# Designing a minibinder against a DUF488 protein

A tryptophan flanked by arginines marks the loops that form this site on a DUF488 domain-containing protein from Dictyobacteraceae. The starting binder has 75 residues and three helices. Nothing here was measured: all structures and outcomes are computed predictions.

Target sequence: MQQPGKVYALGYANPMIDQKLHEAMTDPRCLLIDIRYRPISRWRPEWRKSTLQATWGTRYIHMQPLGNINYHTPELPIQLADPTECIKELAQLLQSGTSLVLLCACKNYDTCHRRTVVNLLNKAVPNLEVIQ

Starting binder: DSFREEFDRQMGEIHRDAEEELEEMGSPRSRERALERYERARELFLEAARKGGSEEEFREIIEKFKAAAEEIFPN

Each trial edits the parent, meaning the best binder so far, and is compared with it.

## 1. A67F

Does the binder attach better after A67F? No, it is predicted to attach about as before.

Ala67, in the binder's third helix, only grazes the target's Arg44. Phenylalanine rests against that arginine and the target's Pro15, but the extra contact brings no evident benefit, and the edit is dropped.

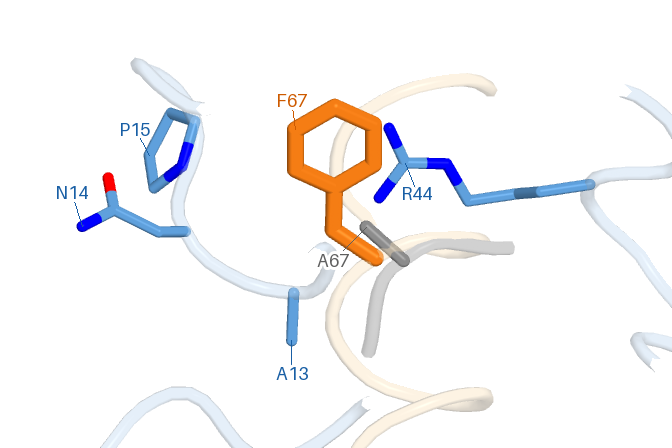
A67F beside the target's Ala13, Asn14, Pro15 and Arg44, with the old side chain gray, the new one orange and target residues blue. Each close-up shows one of several predicted models, with close polar atoms joined by dashes; the text goes by what most predictions agree on, which may be fewer bonds.

## 2. S30L

Does S30L improve binding, or is it a liability? It is predicted to be a severe liability.

Ser30, in the binder's second helix, hydrogen-bonds to the target's Glu75. With leucine, no reliable bound structure emerges. A larger side chain without a hydroxyl probably suits this charged partner poorly, so serine stays.

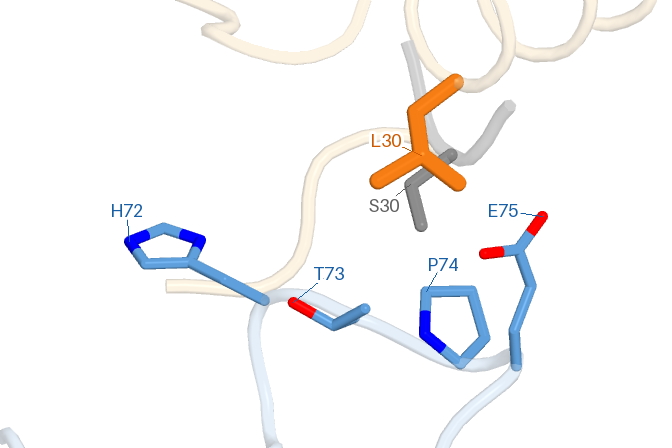
S30L with the target's His72, Thr73, Pro74 and Glu75.

## 3. E24L/S27A/A67L

Would E24L/S27A/A67L leave binding unaffected? No, predicted binding drops sharply.

In the parent, Glu24 of the first helix forms a salt bridge with the target's Arg38, and Ser27 in the following loop hydrogen-bonds to the target's Glu75. Neither replacement can make such bonds, and the binder's placement becomes uncertain. Those losses may be responsible, though Leu67 cannot be excluded. The parent stands.

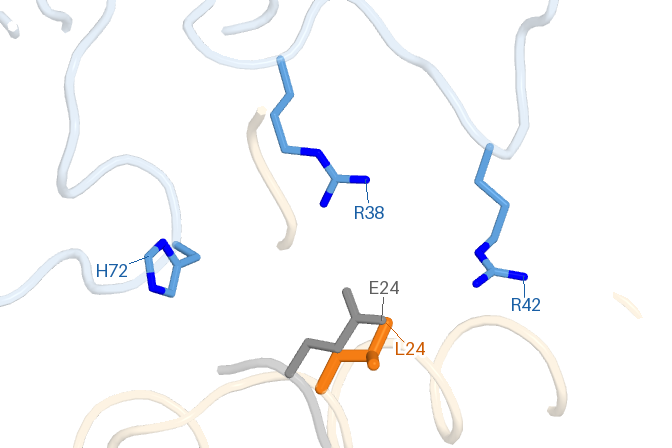
E24L with the target's Arg38, Arg42 and His72.

## 4. D17S/A67V/E70R

If D17S/A67V/E70R were built, would it beat the parent? Probably not; it is expected to fall far short.

The binder's Asp17, in the first helix, pairs with the target's Arg42 and hydrogen-bonds to its Trp43. In the binder's third helix, Glu70 hydrogen-bonds to the target's Tyr12 and Ser41 and to the backbone of Arg42 and Trp43. The discarded variant has no dependable bound position. Losing acidic groups beside an arginine-rich loop is a plausible cause, but no edit is isolated.

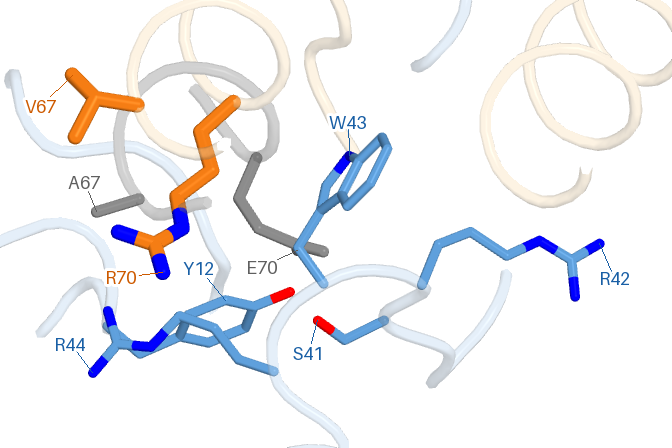
E70R and A67V with the target's Tyr12, Ser41, Arg42, Trp43 and Arg44.

## 5. A67E

Consider A67E. Does it raise, lower or preserve binding? It preserves it, according to the prediction.

The binder's Glu67 lies against the target's Arg44 more fully than alanine did, but forms no salt bridge despite the opposite charge. Meanwhile, the binder's Glu70 loses its hydrogen bond to the backbone of the target's Arg42. Alanine is retained.

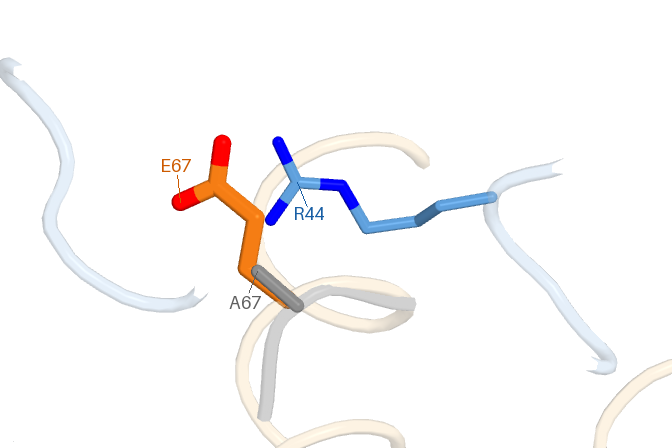
A67E beside the target's Arg44.

## 6. D17E/S30E/K66Q

Weaker or stronger: the binder with D17E/S30E/K66Q? Much weaker, as modelled.

These edits lengthen the acid facing the target's Arg42, replace the serine bonded to its Glu75, and remove a third-helix lysine lying against its Trp43. No convincing complex results, and none is kept. Repulsion between the binder's Glu30 and the target's Glu75 is a reasonable suspect, since Ser30 has already proved sensitive.

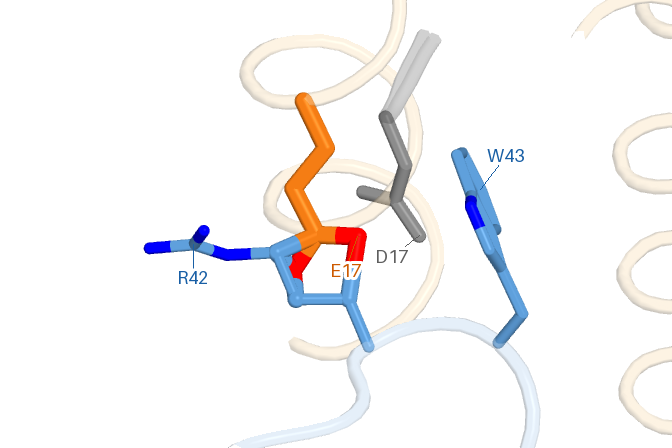
D17E with the target's Arg42 and Trp43.

## 7. R29E/E32R/P74F

Does the binder attach better after R29E/E32R/P74F? Yes, it is predicted to attach better.

Near the binder's C-terminus, Pro74 only brushes the target's Tyr71 and Cys106. Phenylalanine instead settles against the target's Ile40, Arg42 and Trp43, a good setting for an aromatic ring. In the binder's second helix, Glu29 touches the target's Glu75 more than arginine did, while position 32 makes no lasting target contact either way. The binder's Asn75 loses its hydrogen bond to the backbone of the target's Ile40.

The ring is an appealing explanation, although its contribution is not separated from the charge swaps. This variant becomes the parent.

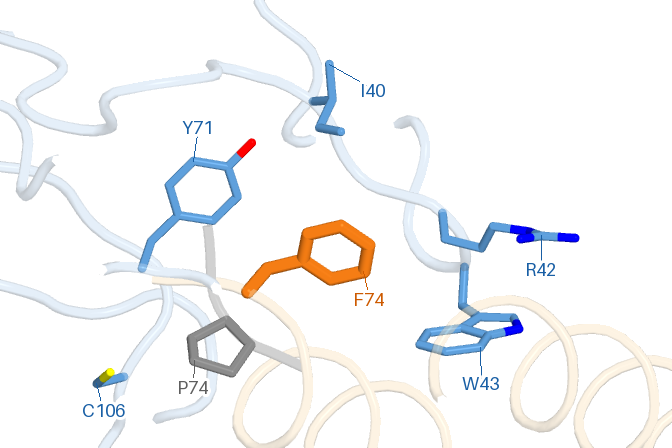
P74F with the target's Ile40, Arg42, Trp43, Tyr71 and Cys106.

## 8. A67F

On this parent, is A67F an improvement or a liability? Neither; its computed effect is neutral.

Where alanine skims the target's Ala13 and Arg44, the ring lies against Asn14, Pro15 and Arg44. The binder's Glu20 and Glu21 gain contact with the target's Arg42, while its Lys66 and Arg33 lose contact with the target's Arg44 and Glu75, respectively. Added bulk again seems to offer little, and is not kept.

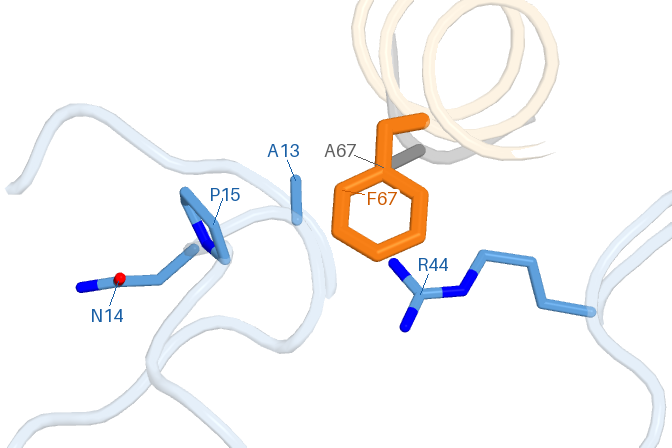
A67F with the target's Ala13, Asn14, Pro15 and Arg44.

## 9. E71Q

Is it true that E71Q would leave binding unaffected? Yes, predicted binding is essentially unchanged.

Glu71, in the binder's third helix, touches the target's Ala13, Cys106 and Lys107 and hydrogen-bonds to the backbone of Lys107 and Asn108. Glutamine keeps only glancing contact, which suggests those interactions contribute little in this parent. Glutamate stays.

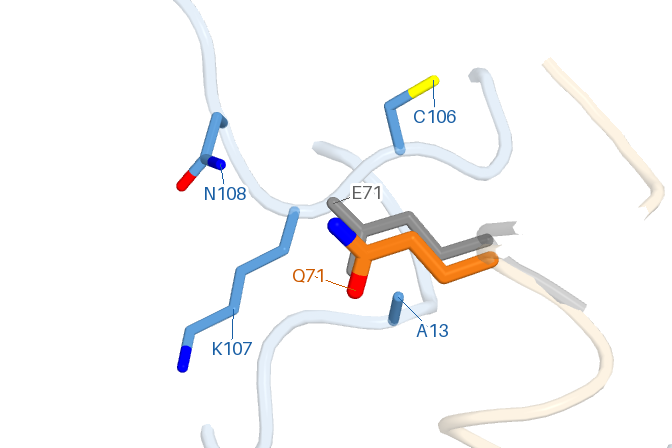
E71Q with the target's Ala13, Cys106, Lys107 and Asn108.

## 10. D17E/E24Q/A67K

Assuming D17E/E24Q/A67K were built, would it beat the parent? Most likely yes, by a wide predicted margin.

The binder's Glu17 keeps aspartate's contact with the target's Arg42 and Trp43, including the hydrogen bond to Trp43, but loses the salt bridge. The binder's position 24 goes from grazing the target's His72 to a backbone hydrogen bond with it. Its Lys67 lies against the target's Arg44 despite their like charges, and its Glu71 gains a salt bridge with the target's Lys107.

No single edit can take the credit, and all three pass into the new parent. Since D17E is tolerated here, S30E or K66Q looks more suspect in trial 6.

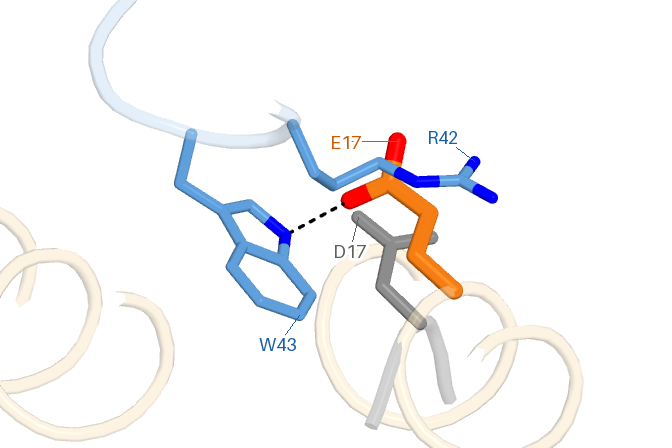
D17E with the target's Arg42 and Trp43.

## 11. A18K/E70I/F74Y

Consider A18K/E70I/F74Y. Does it raise, lower or preserve binding? It lowers predicted binding greatly.

All three positions border the target's Trp43 loop. Lysine adds bulk and charge where the first helix's Ala18 meets the tryptophan, isoleucine cannot supply Glu70's side-chain hydrogen bonds, and tyrosine adds a hydroxyl to the binder's Phe74. Any of these could explain why no trustworthy complex appears. The parent is unchanged.

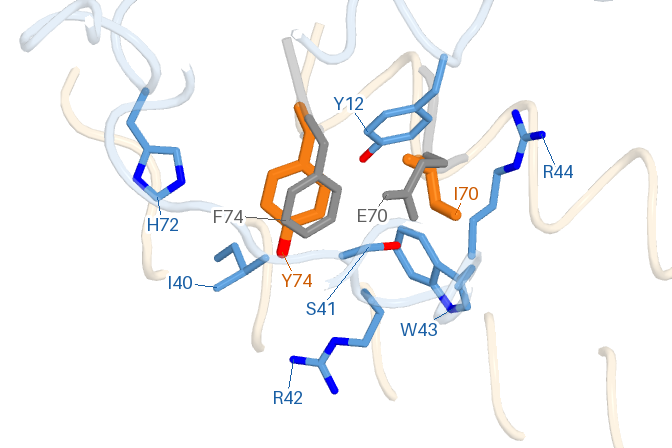
F74Y and E70I, laid onto the parent's pose, with the target's Tyr12, Ile40, Ser41, Arg42, Trp43, Arg44 and His72.

## 12. A18V/E20Q/M25Q

Weaker or stronger: the binder with A18V/E20Q/M25Q? Far weaker, by prediction.

The binder's Val18 still touches the target's Trp43, but its Ile14 no longer does. In the same helix, Gln20 trades a salt bridge with the target's Arg42 for a hydrogen bond. Loop position 25 remains marginal beside the target's His72, and the binder's Glu71 loses its pairing with the target's Lys107. Crowding at the tryptophan and poorer charge matching may both contribute. The edits are dropped.

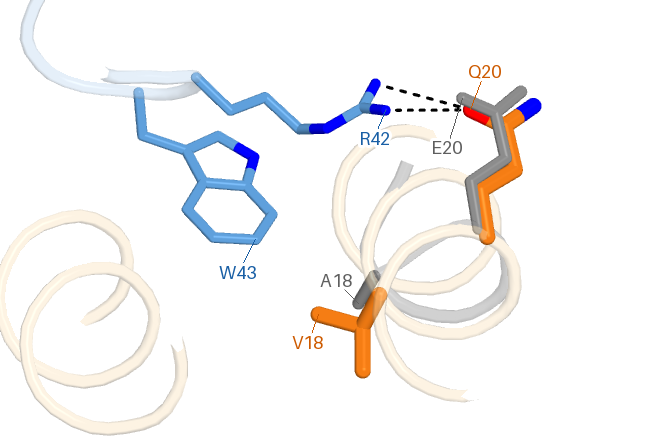
A18V and E20Q with the target's Arg42 and Trp43.

## 13. E17Y/K66R/E70Y

Does the binder attach better after E17Y/K66R/E70Y? No, it is expected to attach far less well.

Tyrosines replace the glutamates bonded to the target's Trp43 loop, and arginine replaces the lysine against its tryptophan. The complex can no longer be modelled with confidence. Bulky rings probably substitute poorly for these acids, though the edits cannot be judged separately. None is retained.

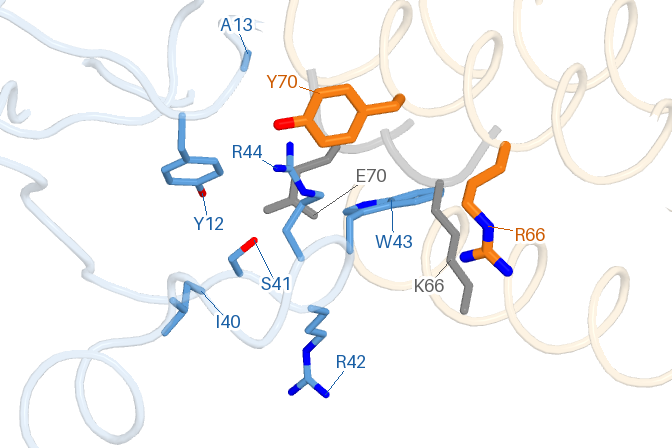
E70Y and K66R with the target's Tyr12, Ala13, Ile40, Ser41, Arg42, Trp43 and Arg44.

## 14. Q24K

Does Q24K improve binding, or is it a liability? It improves predicted binding.

The binder's Lys24 keeps glutamine's backbone hydrogen bond with the target's His72 and brings a positive charge near the target's Arg42. That would ordinarily be unfavorable, so the contacts do not explain the gain. This variant becomes the parent.

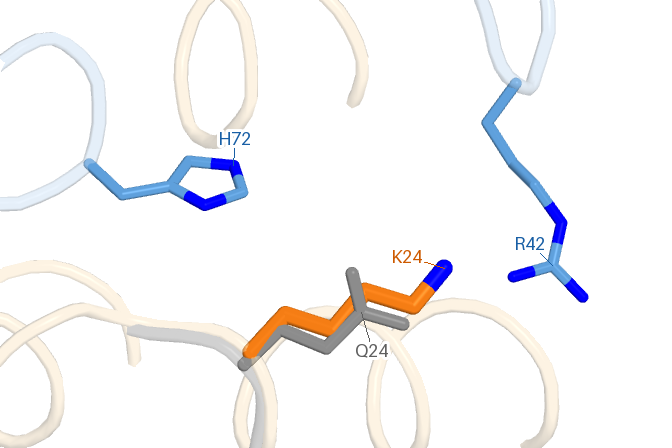
Q24K with the target's Arg42 and His72.

## 15. M25L/A69M/E70D

Is it true that M25L/A69M/E70D would leave binding unaffected? No, computed binding falls steeply.

The binder's Leu25 presses more fully on the target's His72, but its Lys24 and Gly26 lose their backbone hydrogen bonds there. Its Met69, like alanine, touches the target's Trp43, while its Ala18 loses that contact. Its Asp70 still bonds to the target's Tyr12 and Ser41 but no longer to the backbone of Arg42 and Trp43, perhaps because it is too short. The parent stands.

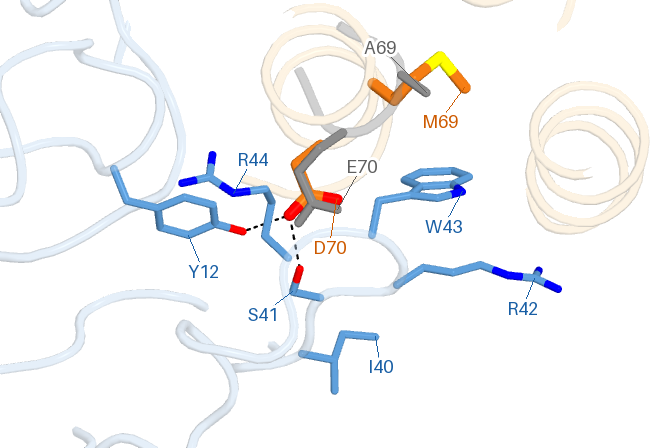
E70D and A69M with the target's Tyr12, Ile40, Ser41, Arg42, Trp43 and Arg44.

## 16. K67M

If K67M were built, would it beat the parent? Probably not; it is predicted to fall short.

Methionine removes the like charge beside the target's Arg44, keeps contact with it and reaches the target's Pro15. The binder's Glu70 also gains contacts with the target's Trp43 and Arg44 backbone. These changes do not account for the decline, but as with phenylalanine, hydrophobic contact here goes unrewarded. Lysine stays.

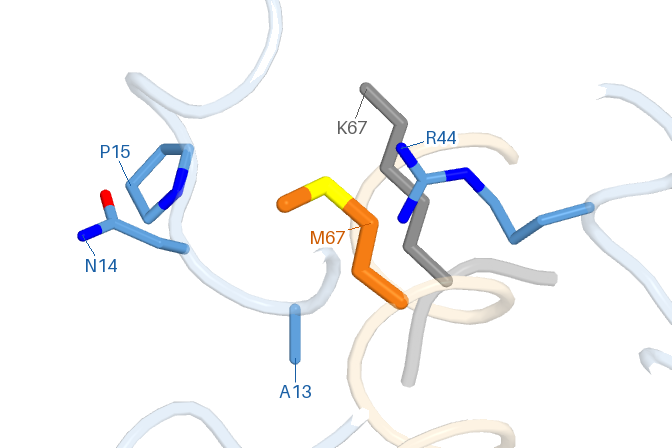
K67M with the target's Ala13, Asn14, Pro15 and Arg44.

## 17. A69M

Consider A69M alone. Does it raise, lower or preserve binding? It lowers it in the prediction.

Methionine in the third helix still touches the target's Trp43, but the binder's Ile14 and Ala18 lose contact with that ring, even as its Glu70 gains some. The larger side chain probably disturbs the tryptophan's fit between the helices, and alanine is kept. The drop is smaller than in trial 15, suggesting that M25L, E70D or both added harm there.

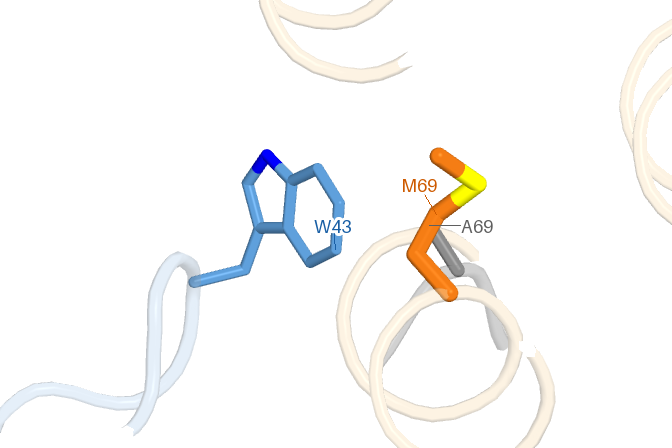
A69M beside the target's Trp43.

## What this target wants from a binder

The best design comes from trial 14 and carries D17E/E24K/R29E/E32R/A67K/P74F. It is predicted to bind far better than the start, with a confidently modelled interface.

Final binder: DSFREEFDRQMGEIHREAEEELEKMGSPESRRRALERYERARELFLEAARKGGSEEEFREIIEKFKKAAEEIFFN

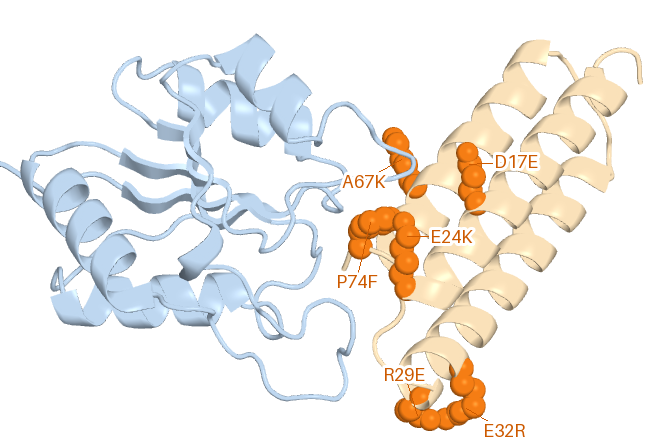
The final complex, with the target pale blue, the binder pale orange and side chains that differ from the start shown as orange spheres.

The predictions favor a close-fitting pocket for the target's Trp43, lined by the binder's Ile14, Glu17, Ala18, Glu21, Lys66, Ala69, Phe73 and Phe74. Position 69 does better small, and position 18 probably does too, although it was enlarged only alongside other edits.

Around that pocket, they favor acids: the binder's Glu20 and Glu21 pair with the target's Arg42, and its Glu70 bonds to the target's Tyr12, Ser41 and loop backbone. Every variant replacing Glu70 fares far worse, though each carries other edits. The binder's Glu71 appears more dispensable.

At the neighboring loop, they favor backbone hydrogen bonds from binder positions 24 and 26 to the target's His72, and small hydroxyl side chains at 27 and 30 for its Glu75. Lysine is preferred to glutamine at binder position 24 and to methionine at 67, despite nearby target arginines.

The predictions argue against crowding the tryptophan, removing the acids around it or replacing Ser30 with a larger residue, and they give no reward for hydrophobic bulk at binder position 67.